Substitutions in a minibinder against a Salinibacillus DUF4363 family protein

The target is a DUF4363 family protein from Salinibacillus, or possibly one domain of it.

Target sequence: MGKPFIPIILILSILTGCSAMEETKDKFNENLDQVEMSSKVSDWQQAKKQIKKIKKQYDKHLWKMQLLGEDKMYNNIELSIDQLKAAVKSQNKSEITKQIETIKYYLSVVFG

Starting binder sequence: SLSPQEIKGALWNTAVLIDAADEDELEDMDDQLNRVERMLEAAPGADPKLLRQIRKLKQPVRQGLRRLRRAKAA

Computed backbone of the complex, before any changes:
């Protein structure tokens, strides 16, 4: 005697998983774009707030990202977020752009 | 057969469901993950990366169960 354990979680996961993963990636990218926009207009207080939001978002999703990707990718993302924070603190616009694109690249590897 | 991207999506969404699950859902997920693990261990040619990923999913399920059971006891 068996339960029907073909699994609601498996079916729901297949049907909705790609869109949920893409939505999370897009939200990260949107938040990174907000940091760049704030930095371009020299709103450094807003840029700092936006980095805190990105760090919270990253910490919230870290264990799920570790499931999908290579272990070193999350270390690389974490380092790049720290470098982005330092670049905003020093008001270095070119380094901010560099770190944002670096983070977007690592996210594309994890999610993509 | 599922593409690598479909497998990633399924794993991600399963992890999202674990985050939101109540105790009964986590118990059901634990049972289902154990069954999938046994199937993969027995399957010739099973992808060892997928088996590792399934095993990794069991950890947050069990941690979630401990957390919820502890909260009820308090």
């Amino acid at each position: 005697m068996g339960k029907p354990f073909i699994p609601i979680i498996l079916i729901l996961s297949i049907l909705t998983g790609c869109s949920a993963m893409e939505e999370t990636k897009d939200k990260f990218n949107e938040n990174l774009d907000q940091v760049e926009m704030s930095s371009k207009v020299s709103d450094w207080q807003q840029a700092k707030k936006q980095i805190k939001k990105i760090k919270k978002q990253y910490d919230k999703h870290l264990w799920k990202m570790q499931l999908l990707g290579e272990d070193k990718m999350y270390n690389n993302i974490e380092l790049s977020i720290d470098q982005l924070k330092a670049a905003v603190k020093s008001q270095n616009k070119s380094e901010i752009t560099k770190q944002i694109e670096t983070i977007k690249y690592y996210l594309s590897v994890v999610f993509g | 057969s599922l593409s690598p991207q479909e497998i990633k999506g399924a794993l991600w969404n399963t992890a999202v469901l674990i985050d939101a699950a109540d105790e009964d859902e986590l118990e059901d997920m634990d049972d289902q993950l154990n069954r999938v693990e046994r199937m993969l261990e027995a399957a010739p040619g099973a992808d060892p990366k997928l088996l590792r990923q399934i095993r990794k999913l069991k950890q947050p399920v069990r941690q979630g169960l401990r957390r919820l059971r502890r909260a009820k006891a308090a």

Every structure here is predicted, and every statement about binding is inferred from those predictions rather than measured.

The first variant carries Pro60→Gln, in the binder's third helix, where the proline rests against the target's Trp63. The predicted effect is positive, and this variant becomes the parent. Gln60 still lies against Trp63, while the binder's Leu57 now reaches that ring and its Lys56 meets the target's Leu67. Farther away, the binder's Gln5 loses a hydrogen bond and its Asn13 loses a contact. Proline cannot donate a backbone hydrogen bond, so removing it probably lets the helix settle more closely against the target.

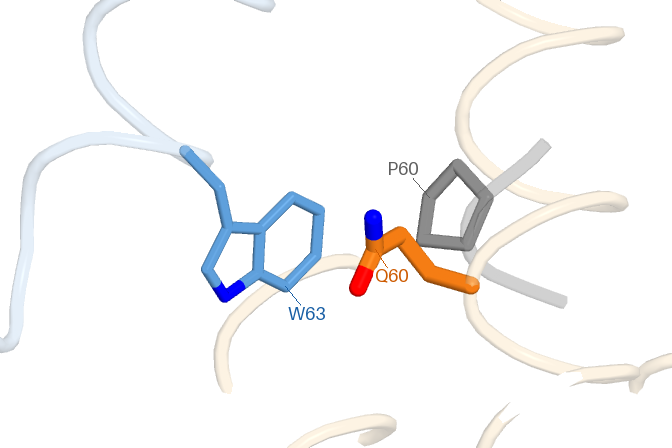
Pro60→Gln beside the target's Trp63, with the old side chain in gray, the new one in orange and the target in blue. Throughout, dashed lines are the polar contacts of just the one model drawn; the text goes by what most predictions agree on, which may be fewer bonds.

Asp19→Glu lengthens an acidic side chain in the binder's first helix. The aspartate touches and hydrogen-bonds to the target's Trp63 and forms a salt bridge with its Lys64. The substitution is predicted to stabilize the complex and is carried forward. Glu19 keeps these interactions and also leans against Lys64, and the lost contacts of the binder's Gln5 and Asn13 return. The extra methylene likely lets the carboxylate reach its partners more comfortably while adding a little packing.

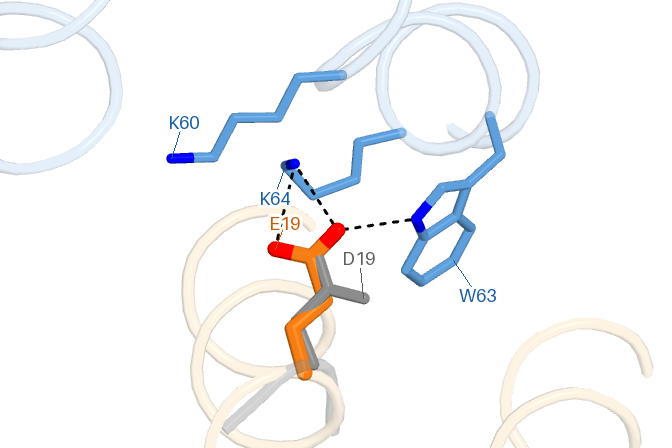
Asp19→Glu with the target's Lys60, Trp63 and Lys64.

Gln60→Asn shortens the binder side chain that lies against the target's Trp63. Predicted binding is essentially unchanged, and the parent keeps glutamine. Asn60 still reaches the ring, although the binder's Lys8 loses its hydrogen bond to the backbone of the target's Val109. Either amide appears adequate here.

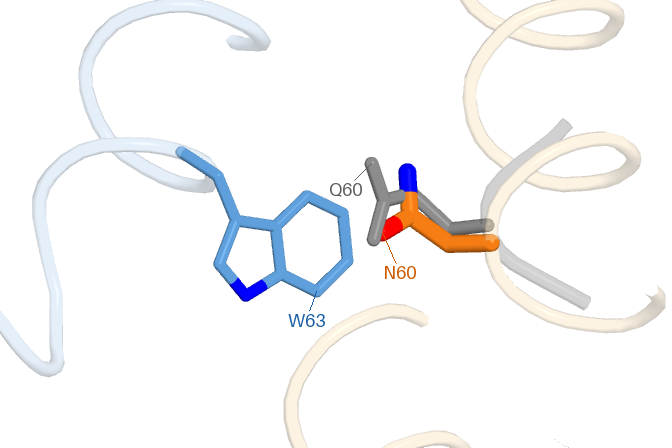
Gln60→Asn next to the target's Trp63.

In the binder's first helix, Trp12→Val replaces an indole that nestles among the target's Ala20, Met21, Thr24, His61, Lys64, Met65, Leu68 and Phe111. This is predicted to impair binding severely, and the tryptophan stays. The variant cannot be placed reliably on the target, so it has no contacts to interpret. Valine is probably far too small to fill this largely hydrophobic pocket, which draws on widely separated parts of the target chain.

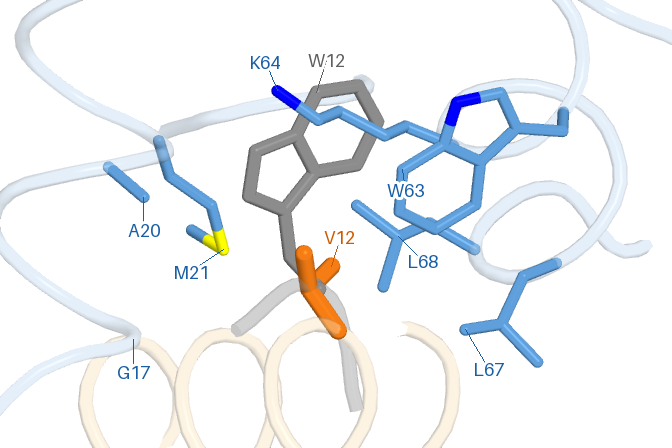
Trp12→Val amid the target's Gly17, Ala20, Met21, Trp63, Lys64, Leu67 and Leu68.

Lys56→Ile puts a branched hydrophobic residue in the binder's third helix, where the lysine touches the target's Leu67. The predicted effect is neutral, and the substitution is not kept. Ile56 touches the same leucine, and the binder's Gln32 picks up a hydrogen bond to the backbone of the target's Ile8. The aliphatic stem of lysine may already supply all the nonpolar surface this contact can use.

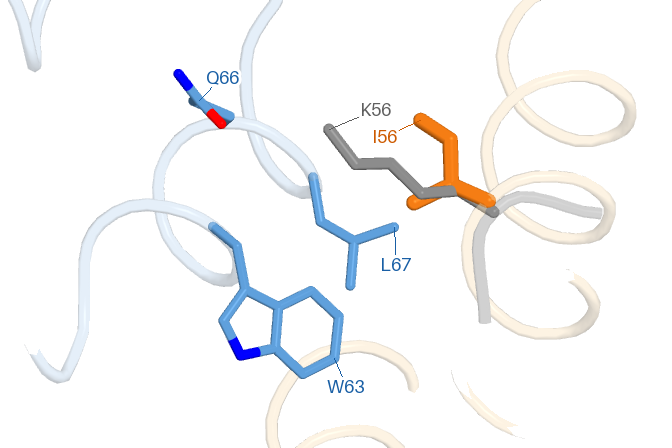
Lys56→Ile near the target's Trp63, Gln66 and Leu67.

Glu19→Gln exchanges the binder's carboxylate, which hydrogen-bonds to the target's Trp63 and pairs with its Lys64, for an amide of similar size. The variant is predicted to diminish binding sharply, so the parent retains Glu19. Glutamine still touches Trp63 but no longer hydrogen-bonds to it, and the salt bridge to Lys64 becomes an ordinary hydrogen bond. Since the shape hardly changes, the negative charge is the likely source of the difference.

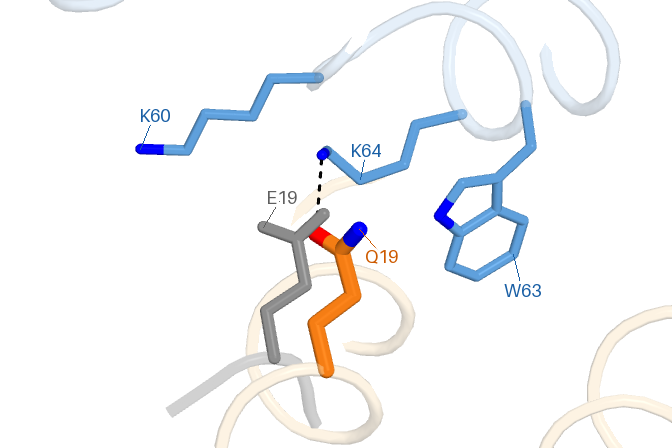
Glu19→Gln alongside the target's Lys60, Trp63 and Lys64.

Ala15→Ile enlarges a residue of the binder's first helix that sits against the target's Trp63 and Lys64. It is predicted to destabilize the complex greatly and is dropped. No dependable binding arrangement emerges for this variant. The alanine lies about one turn from both Trp12 and Glu19 of the binder, and a bulky, branched side chain there plausibly holds the helix too far from the target for either to engage.

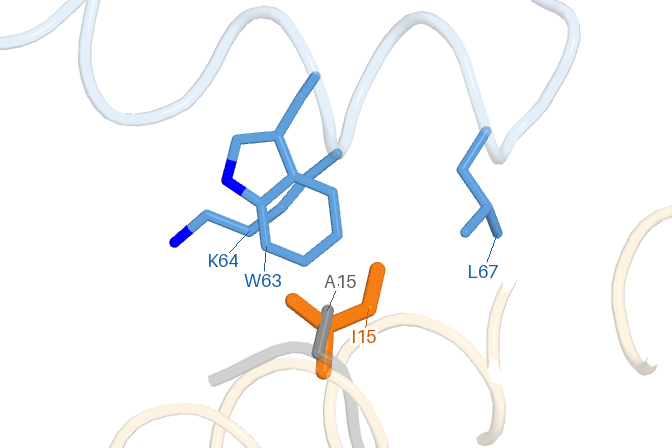
Ala15→Ile facing the target's Trp63, Lys64 and Leu67.

With Glu19→Pro, a cyclic residue takes the place of the binder glutamate that engages the target's Trp63 and Lys64. The predicted effect is strongly negative, and the parent is unchanged. Pro19 makes no consistent contact with the target. Losing the salt bridge and hydrogen bond may be explanation enough, though proline could also distort this part of the helix.

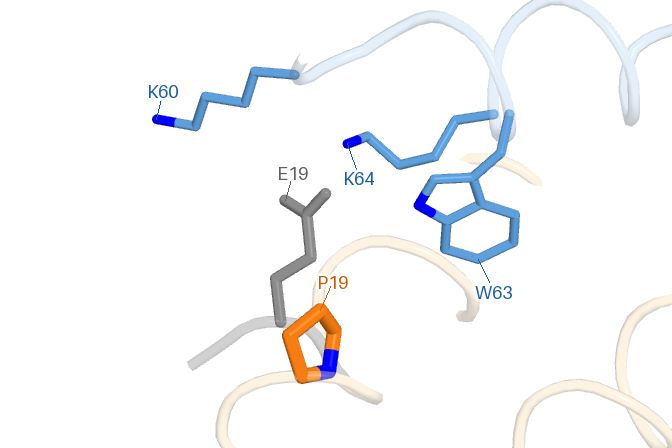
Glu19→Pro shown with the target's Lys60, Trp63 and Lys64.

Glu6→Arg reverses a charge near the start of the binder's first helix, where the glutamate only grazes the target's Cys18. Predicted binding stays about level, and Glu6 remains. The arginine finds no lasting partner on the target. The position probably faces mostly solvent, where either charge is acceptable.

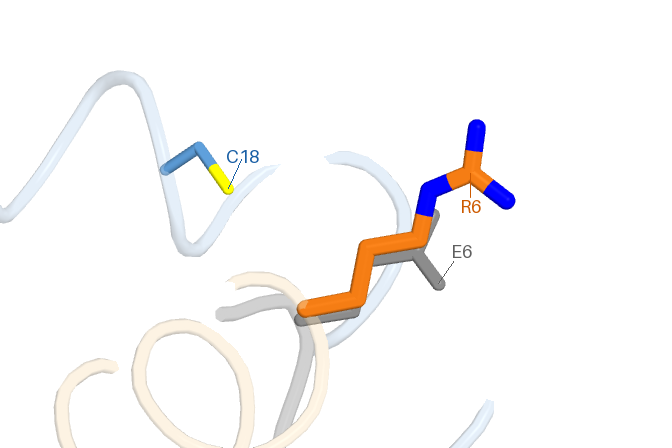
Glu6→Arg and the target's Cys18.

One residue earlier in the binder, Gln5→Arg replaces a side chain that hydrogen-bonds to the backbone of the target's Phe111. This is predicted to boost binding, and the variant is the new parent. Arg5 preserves that bond, forms a salt bridge with the target's Glu22, and lies along its Cys18, Met21 and Gly112. In the binder's second helix, Gln32 also gains packing against the target's Ile9 and hydrogen bonds to the backbone of Ile8 and Ile9. Arginine likely suits the site because its long stem covers nonpolar surface while its charged tip reaches an acid, a partner that it does not find from position 6.

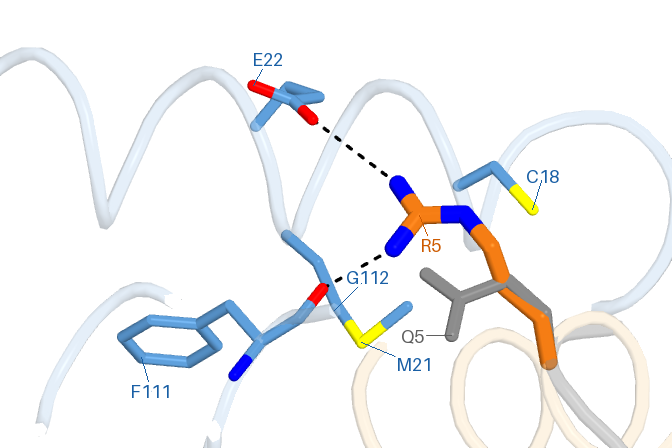
Gln5→Arg among the target's Cys18, Met21, Glu22, Phe111 and Gly112.

Gln60→Asn is now tested in the parent containing Arg5, with the binder's glutamine still resting on the target's Trp63. Again the predicted effect is negligible, and Gln60 is retained. Asparagine maintains the ring contact, with no changes elsewhere. The similar behavior of these amides supports the idea that the earlier gain came from removing proline rather than from a precise side-chain fit.

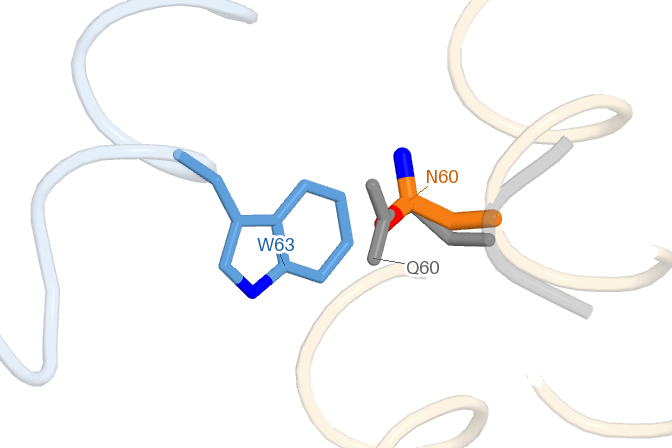
Gln60→Asn against the target's Trp63.

Val36→Ile adds a methylene in the binder's second helix, where valine contacts the target's Pro7 and Leu10. The substitution makes little difference to predicted binding and is not adopted. Ile36 has no persistent contact with the target, and the binder's Arg35 loses touch with the target's Phe5. That these losses cost so little suggests that this patch near the target's N-terminus contributes only modestly.

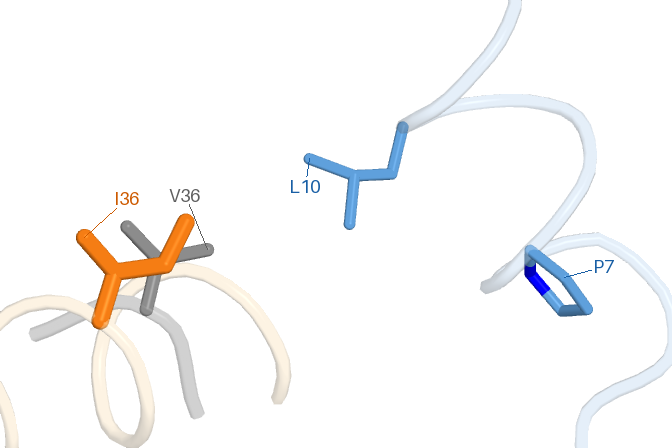
Val36→Ile by the target's Pro7 and Leu10.

Gln53→Met alters a residue in the binder's third helix that both touches the target's Leu67 and hydrogen-bonds to its backbone. The complex is predicted to be strongly destabilized, so Gln53 stays. Methionine preserves the packing but cannot donate the hydrogen bond. Elsewhere, the binder's Ala10 and Thr14 lose their interactions with the target's Ser13, and its Gln32 loses the bond to the target's Ile8. The glutamine amide may help fix the binder's orientation, which would explain why its removal is felt across the interface.

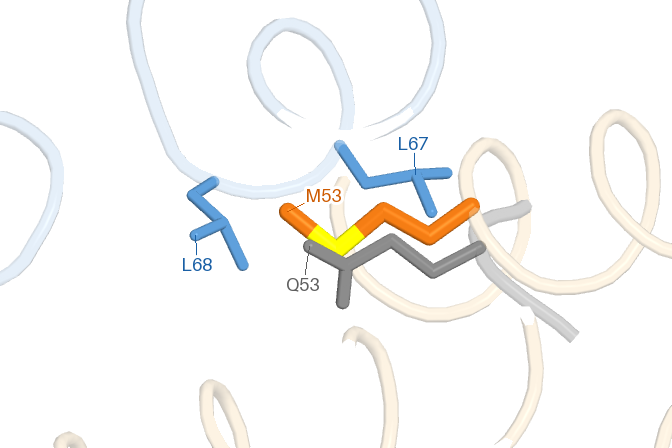
Gln53→Met with the target's Leu67 and Leu68.

Gly9→Gln introduces a side chain in the binder's first helix, at a point that lightly brushes the target's Ser13, Gly17, Cys18 and Met21. The predicted effect is roughly neutral, and the parent keeps glycine. Gln9 settles against Met21, and the binder's Asn13 gains a hydrogen bond to the backbone of the target's Ser13. However, the binder's Arg5 loses its packing with Cys18 and Met21, and its Ala10 no longer touches Ser13. The glutamine seems to compete with Arg5 for the same surface, so gains and losses may cancel.

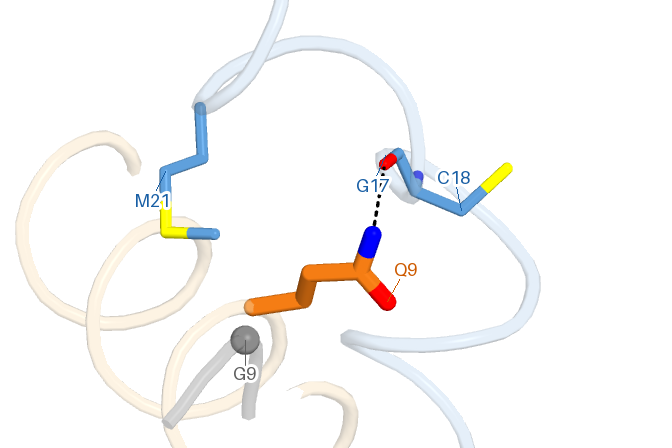
Gly9→Gln near the target's Gly17, Cys18 and Met21.

Glu19→Ala cuts the binder's partner for the target's Trp63 and Lys64 down to a methyl group. Binding is predicted to be greatly impaired, and the substitution is discarded. Ala19 makes only a glancing contact with Trp63, and the binder's Leu57 loses that ring as well. Alanine is well suited to helices, so this result, together with those for glutamine and proline, points to the missing carboxylate as the common cause.

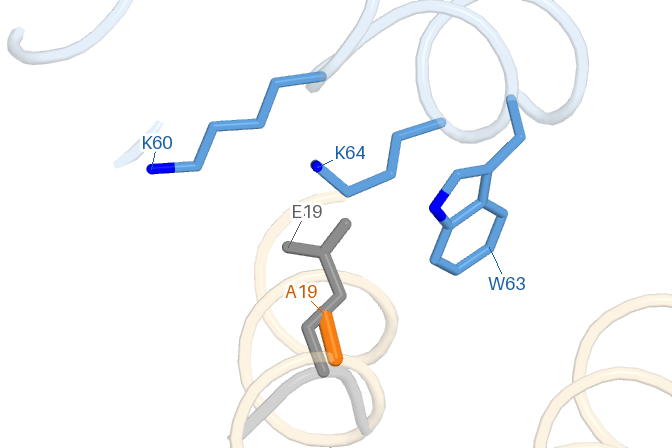
Glu19→Ala opposite the target's Lys60, Trp63 and Lys64.

Arg35→Ile changes a residue in the binder's second helix that lies against the target's Phe5. Predicted binding is much the same, and Arg35 is kept. The shorter isoleucine only just reaches the ring. Phe5 sits in a loop of the target, and this peripheral contact appears dispensable.

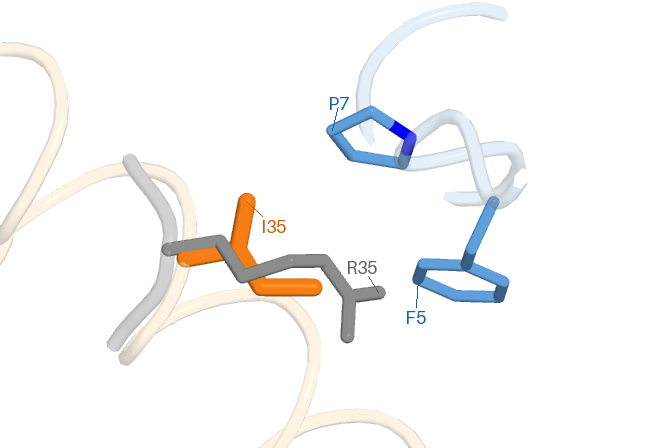
Arg35→Ile beside the target's Phe5 and Pro7.

The best design overall carries Gln5→Arg/Asp19→Glu/Pro60→Gln. It is predicted to improve binding greatly over the starting design, and its interface is modelled with confidence.

Final binder sequence: SLSPREIKGALWNTAVLIEAADEDELEDMDDQLNRVERMLEAAPGADPKLLRQIRKLKQQVRQGLRRLRRAKAA

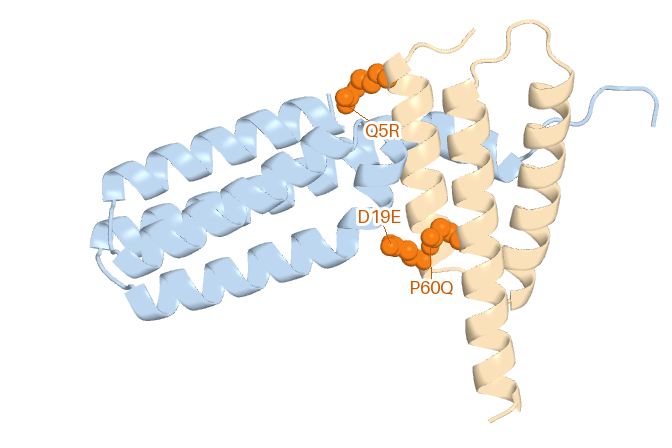
The whole final complex, with the target in pale blue, the binder in pale orange and the side chains that differ from the start as orange spheres.

For this target, the predictions favor an interface built mainly on the binder's first helix. They favor a large aromatic at binder position 12, where tryptophan fills the pocket around the target's Met21, Met65, Leu68 and Phe111, and a small residue at position 15, close against the target's Trp63 and Lys64. Binder position 19 needs an acid for those same residues, preferably glutamate, and position 5 benefits from an arginine that reaches the target's Glu22 and the backbone of its Phe111. In the third helix, the predictions favor glutamine at position 53, bonded to the backbone of the target's Leu67, and either glutamine or asparagine over proline at position 60.

Binder positions 6, 9, 35, 36 and 56 tolerate the substitutions tried without a predicted gain, so extra hydrophobicity at the edges offers no evident advantage. The changes the predictions argue against are shrinking the binder's Trp12, crowding its Ala15, removing the charge of its Glu19 and giving up the hydrogen bond made by its Gln53.